The SUI1 domain-containing protein from Pyramidobacter poses a problem of mixed chemistry. The site lies largely on β-strands, where nonpolar side chains sit among lysines, arginines and glutamates. A binder must displace water from this surface while compensating for any charge it buries.

Target sequence: MGLSREPARLSAKEPSRADAEPARDHALETAPLRLFLERKGRSGKNVTRLAGLPSGERSSRLVKELKQNLGCGAAIEEEDVFFQGDQRARLSKLLKDLGARNVKIV

The starting design is a helical minibinder of 91 residues: DRDRRDIYDRLMDLLFIMLWRNRDRIPDDMFDRMWDLFNNRDLSDRERLGYFRDWYDYFRDLLRRYGDDRDLRREIREFERNIDEFERLLR

In silico complex, binder last:
């Protein structure tokens, strides 16, 4: 199991093209992030579900930063994060600005 | 006042958490009403305090119905504490 020389397992290898420089190896960069629109109520109140965040305190800090930038309510439920409103476009841009490379609006 | 703004932001977070997590336990008309008031930017702080206490009462009654819900119980206790602090900071 000591094969931690496998940047490809976690890898977002490619923005650094030099072989001598290690890939940016951030959990957010490689996370398969997905953004879904969810609705509730007779008026179809919109909530955005962000799935795919890695677990841990790093993701908790990320959620705070996302919430602050969006200026809206956010809740964590079953490792998904829910944001008030249709925030899919804004979240996609924010997540990419923060280094995510695998973000998809579903 | 920054302290009051911080408490208000916390109350709005808790309300969203409680509202969304309990969305299937809340009749649609009540959910829509709470959601619309939640987003009303024209309320004074005194009006907001009144609604926070009404919402606290509602969720406390909901907890009574679903009394083994640890998450709701914790959220309601925190909501009450922050309402009390918000009221104190309004003076």
């Amino acid at each position: 199991m000591g094969l931690s020389r496998e940047p490809a397992r976690l890898s977002a290898k490619e923005p650094s093209r030099a072989d001598a420089e290690p890939a940016r190896d951030h959990a957010l960069e490689t996370a398969p992030l997905r953004l879904f629109l969810e609705r509730k109520g007779r008026s179809g109140k919109n909530v955005t579900r962000l799935a795919g965040l890695p677990s841990g305190e790093r993701s908790s800090r990320l959620v705070k930063e996302l919430k602050q930038n969006l200026g809206c309510g956010a809740a964590i439920e079953e490792e998904d994060v829910f944001f008030q409103g249709d925030q899919r476009a804004r979240l996609s841009k924010l997540l990419k600005d923060l280094g995510a490379r695998n973000v998809k609006i579903v | 006042d920054r302290d009051r703004r911080d408490i208000y932001d916390r109350l709005m977070d808790l309300l969203f958490i409680m509202l969304w997590r309990n969305r299937d336990r809340i009749p649609d008309d009540m959910f829509d009403r709470m959601w619309d008031l939640f987003n009303n930017r024209d309320l004074s702080d005194r009006e907001r305090l009144g609604y926070f206490r009404d919402w606290y009462d509602y969720f406390r009654d909901l907890l009574r119905r679903y009394g083994d819900d640890r998450d709701l119980r914790r959220e309601i206790r925190e909501f009450e504490r922050n309402i009390d602090e918000f009221e104190r900071l309004l003076r």

All structures and binding effects described here are inferred by computation, and none has been measured. Mutations are always in the binder, and each mutant is built from, and compared with, the running best.

## Mutant 1: positions 8, 37 and 75

Y8→R, L37→I and E75→N alter helices 1, 2 and 4 at residues without steady target contacts. The prediction: a better binder, which becomes the running best. N75 hydrogen-bonds to target E77, and binder W20 gains a backbone hydrogen bond with target K40. Replacing an acid near another acid plausibly helps, although no mutation is tested alone.

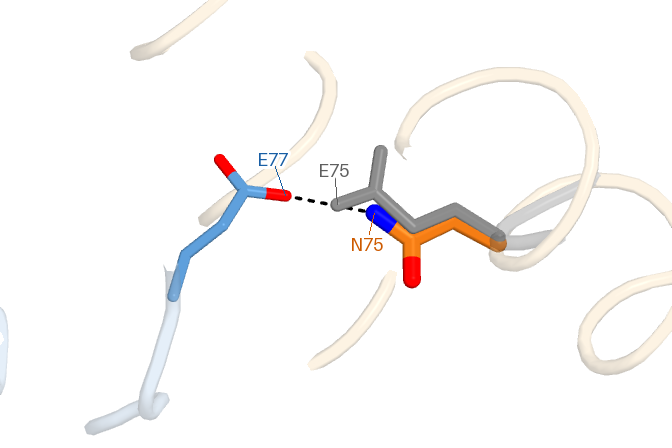
E75→N beside target E77, with the old binder laid onto the new pose and the old side chain gray, the new orange and the target residue blue. These views use one predicted model apiece and draw its polar contacts as dashes; the text follows the consensus of the predictions, so the two can differ.

## Mutant 2: positions 17 and 31

I17→M changes a residue resting against target A75, E77 and F82, and F31→Y one against target K45. The model reports impaired binding. M17 keeps only target A75, Y31 lies against target K40, and binder W20 loses its hydrogen bonds. Flexible methionine may fit less snugly than branched isoleucine, though the tyrosine could also be responsible.

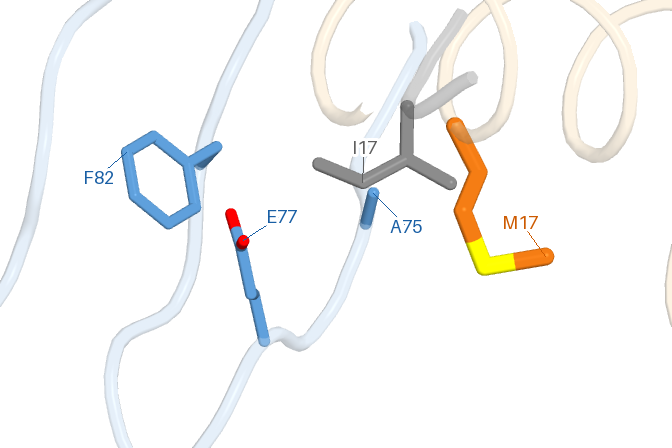
I17→M with target A75, E77 and F82.

## Mutant 3: positions 13, 16, 17 and 23

D13→Y, F16→L, I17→A and R23→H all fall in helix 1. D13 pairs with target K67, F16 covers target V47, G73, A74 and F82 through Q84, I17 covers the adjoining patch, and R23 touches target K40. This variant is predicted to bind far less tightly than the running best. No reliable pose emerges, perhaps because a salt bridge and nonpolar bulk disappear together.

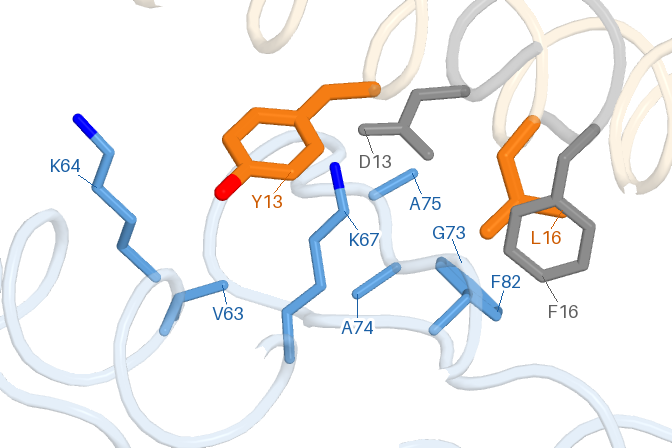
F16→L and D13→Y near target K67, G73, A74 and F82.

## Mutant 4: positions 13, 17 and 29

D13→T removes the partner of target K67, I17→M alters the contact with target A75, E77 and F82, and D29→N changes a residue grazing target R42. Adding these should make modelled binding weaker. T13 touches target A75, N29 makes no steady contact, and methionine this time keeps isoleucine's partners. The missing salt bridge is thus a likely cost.

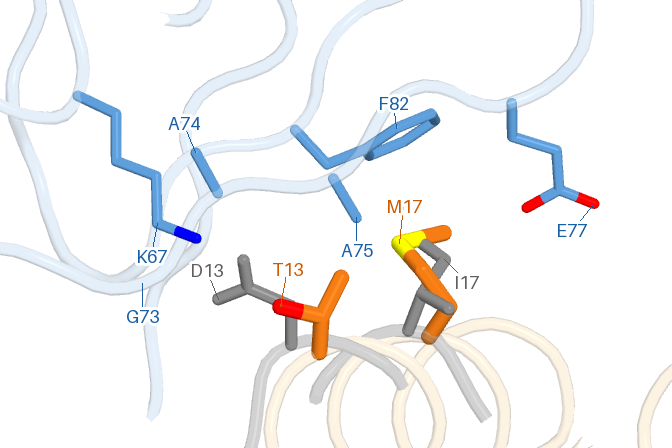
I17→M and D13→T with target K67, A75, E77 and F82.

## Mutant 5: positions 16 and 17

F16→M and I17→N replace the hydrophobic neighbours that share target F82. Predicted affinity drops sharply. The binder cannot be placed with confidence; presumably a flexible chain and a polar amide cover this patch poorly.

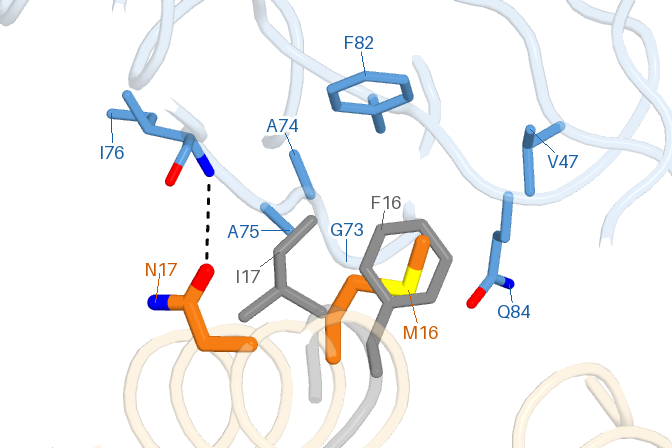
F16→M and I17→N near target V47, A74, A75 and F82.

## Mutant 6: positions 13 and 17

D13→S and I17→T put small hydroxyl-bearing residues where the binder meets target K67 and target A75, E77 and F82, respectively. The prediction: a much worse binder. Its placement is uncertain, suggesting that F16 cannot compensate when the flanking charge and nonpolar packing are both disturbed.

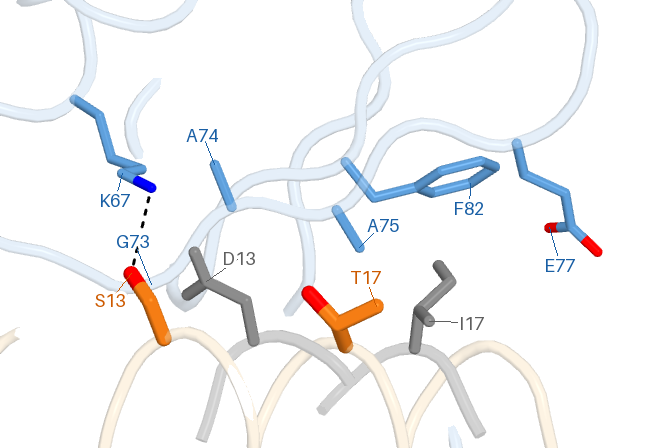
I17→T and D13→S with target K67, A75, E77 and F82.

## Mutant 7: positions 16, 17 and 75

F16→E and I17→P change the pair over target F82, while N75→L replaces the hydrogen-bond partner of target E77. The model indicates severely impaired binding and offers no trustworthy pose. Burying a carboxylate is costly and proline disrupts helices, so either could contribute.

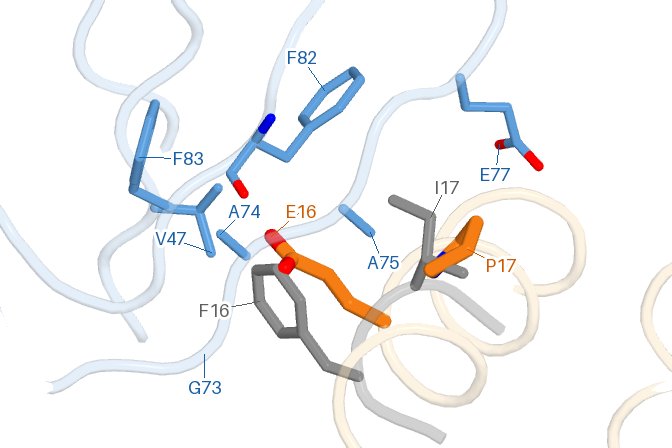
F16→E and I17→P, laid onto the earlier design's pose, near target V47, A75 and F82.

## Mutant 8: positions 32 and 39

In helix 2, D32→Q replaces an acid paired with target R42, and N39→I an amide hydrogen-bonded to target Q84. This variant is expected to bind much less tightly. With no dependable complex to inspect, one can only infer that these polar contacts help seat the helix.

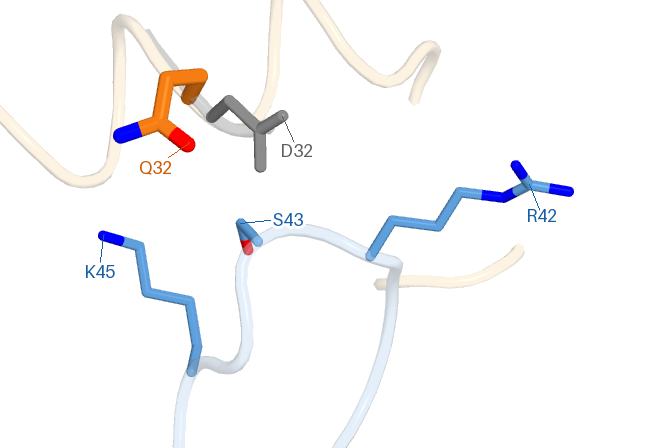
D32→Q with target R42, S43 and K45.

## Mutant 9: positions 21 and 29

R21→S shortens a side chain that lies on target F82 and forms salt bridges with target E77 and E78; D29→E lengthens one brushing target R42. Together they should weaken computed binding. S21 scarcely reaches the target, E29 has no steady partner, and binder N75 loses its hydrogen bond. Serine probably lacks the reach and charge that suit this acidic edge.

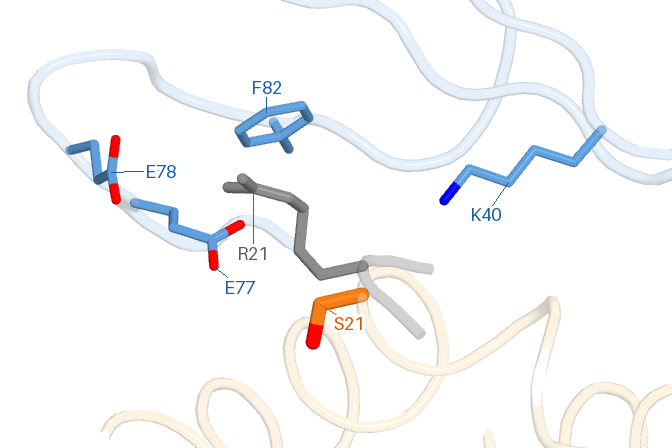
R21→S with target K40, E77, E78 and F82.

## Mutant 10: positions 21, 32 and 75

R21→K and N75→A change partners of target E77, and D32→Y changes the partner of target R42. Predicted affinity falls steeply, and no pose is convincing. As in mutant 8, the acid at position 32 is gone, which hints at its value without isolating it.

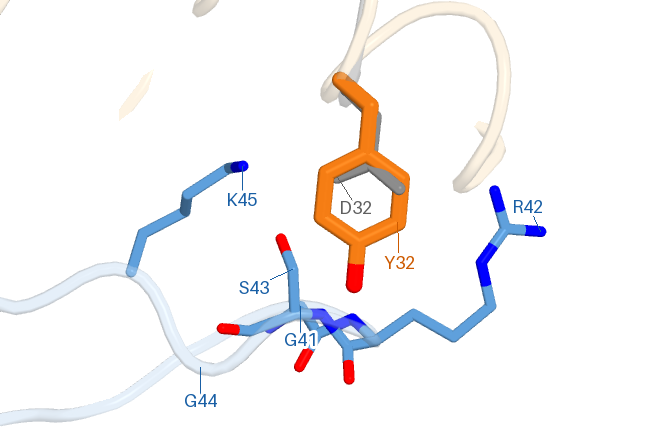
D32→Y, laid onto the earlier design's pose, beside target G41 through K45.

## Mutant 11: positions 20 and 23

W20→F shrinks a residue that spans target E38, R39, K40, K45, V47 and F82, while R23→E reverses a charge against target K40. The prediction: a far worse binder, with no well-defined bound arrangement. Phenylalanine offers less surface and lacks the indole NH, so it probably forfeits both packing and W20's hydrogen bond to target E38. That same glutamate may repel binder E23.

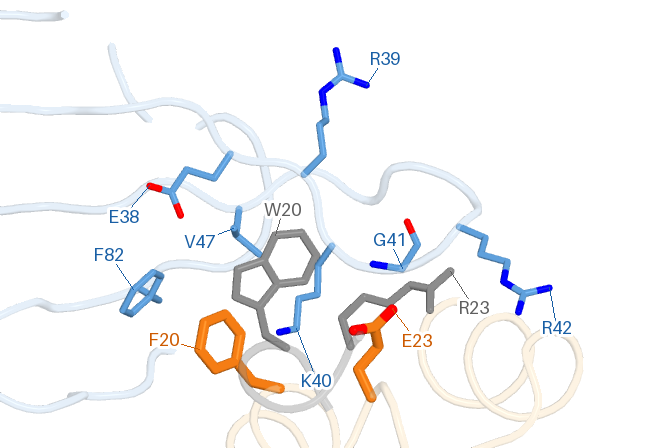
W20→F and R23→E with target E38, K40, V47 and F82.

## Mutant 12: positions 21 and 28

R21→K exchanges the base facing target E77, E78 and F82, and D28→M replaces an acid that only skims target R42. The model reports greatly improved binding, and both mutations are carried forward. K21 lies against target E77 and F82 without arginine's salt bridges, while M28 meets target K40 and G41. Binder R23 and D24 gain salt bridges to target E38 and K40, respectively. The benefit may come from this reorganization as much as from either new side chain.

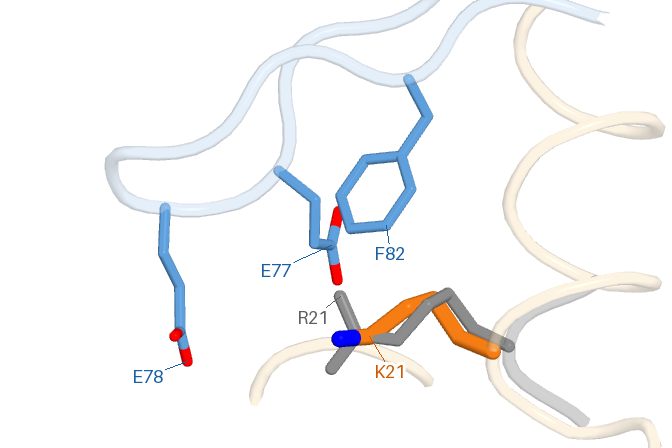
R21→K with target E77, E78 and F82.

## Mutant 13: positions 14, 28, 29 and 71

L14→T and D29→R alter residues without steady contacts, M28→D reverts the residue against target K40 and G41, and D71→R replaces an acid close to target E77 and E78. This variant is predicted to bind more tightly and becomes the running best. R71 pairs with target E78 and D28 with target K40, while T14 and R29 stay off the interface. Turning repulsion into attraction at position 71 is a plausible gain, even as binder D24 and D36 lose their salt bridges.

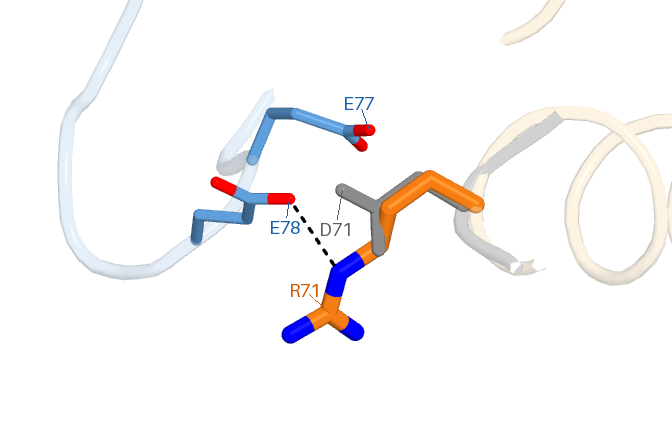
D71→R with target E77 and E78.

## Mutant 14: positions 13 and 28

D13→L removes an acid that pairs with target K67 and hydrogen-bonds to the backbone of target A74; D28→G removes the partner of target K40. Adding them is expected to make binding far weaker. L13 touches target G73, A74 and A75, but the pose shifts and binder F16 leaves target A74, F83 and Q84. The aspartates may hold the nonpolar contacts in register.

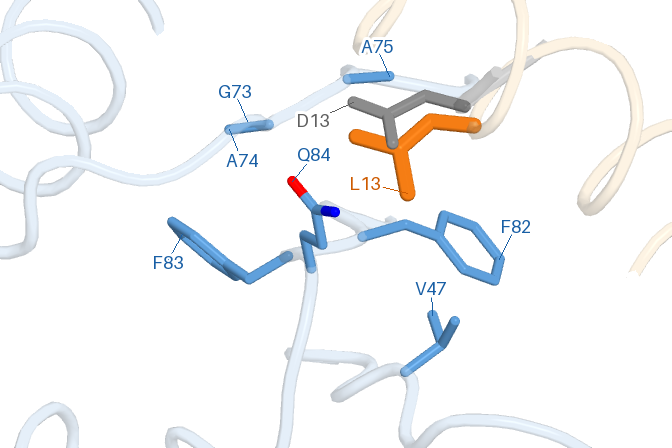
D13→L, with the old binder laid onto the new pose, near target G73, A74 and A75.

## Mutant 15: positions 16 and 21

F16→I replaces the ring spanning the target's nonpolar patch, and K21→N shortens the chain along target E77 and F82. Predicted affinity goes down substantially. I16 retains only target F82, and N21 hardly reaches its former partners. Lost packing is the likely cause.

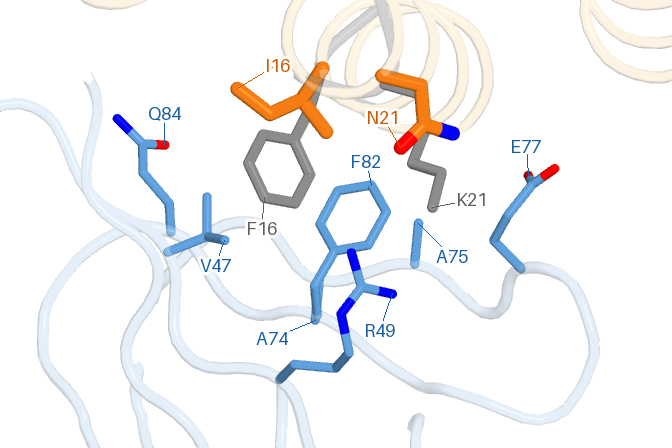
F16→I and K21→N with target V47, A74, E77, F82 and Q84.

## Mutant 16: positions 16 and 71

F16→R puts a charge at the ring's site beside target F82, and R71→K exchanges the partner of target E78. The prediction: a much worse binder. No secure pose results, and the cost of burying arginine seems a likelier cause than the conservative exchange.

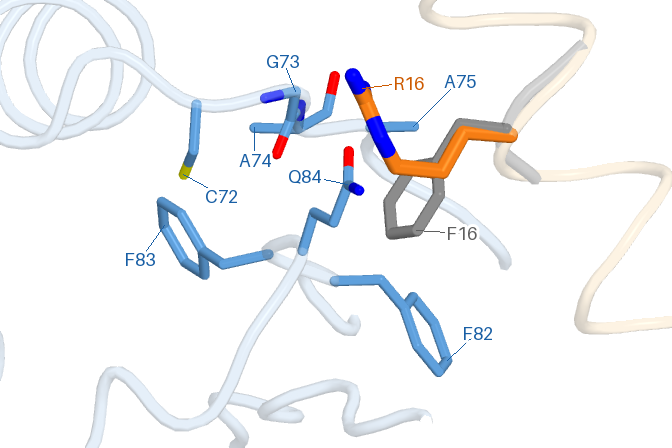
F16→R, laid onto the earlier design's pose, near target G73, A74, F82 and Q84.

## What the target asks of a binder

The best design overall is mutant 13, predicted to bind far better than the start, with a confidently modelled interface. It retains Y8→R, L14→T, R21→K, D29→R, L37→I, D71→R and E75→N.

Final sequence: DRDRRDIRDRLMDTLFIMLWKNRDRIPDRMFDRMWDIFNNRDLSDRERLGYFRDWYDYFRDLLRRYGDDRRLRRNIREFERNIDEFERLLR

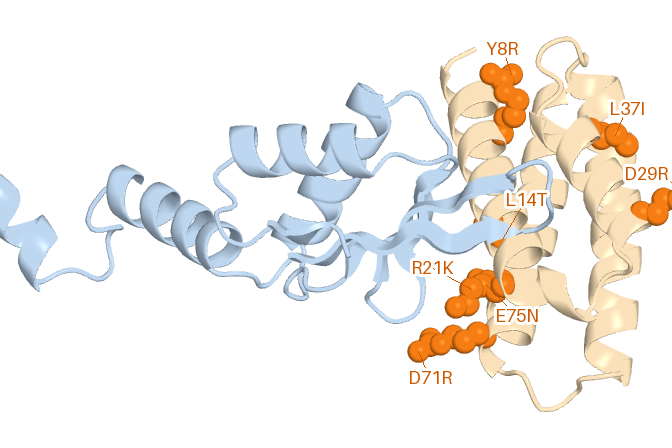
The final complex, with the target pale blue, the binder pale orange and side chains that differ from the start as orange spheres.

Because mutations always come in groups, preferences at single positions remain inferences. The predictions favor a hydrophobic centre on binder helix 1, with phenylalanine at 16, isoleucine at 17 and tryptophan at 20 all converging on target F82.

Around it, they favor complementary polar groups. Binder aspartates at 13, 28 and 32 meet target K67, K40 and K45, although methionine also serves at 28. Binder R23 pairs with target E38. The acidic edge formed by target E77 and E78 suits a long basic residue at binder position 21, arginine at 71 and a neutral amide at 75.

The changes to avoid are making the centre smaller or more polar, stripping the acids at binder positions 13 and 32, and placing carboxylates against the target's acidic edge.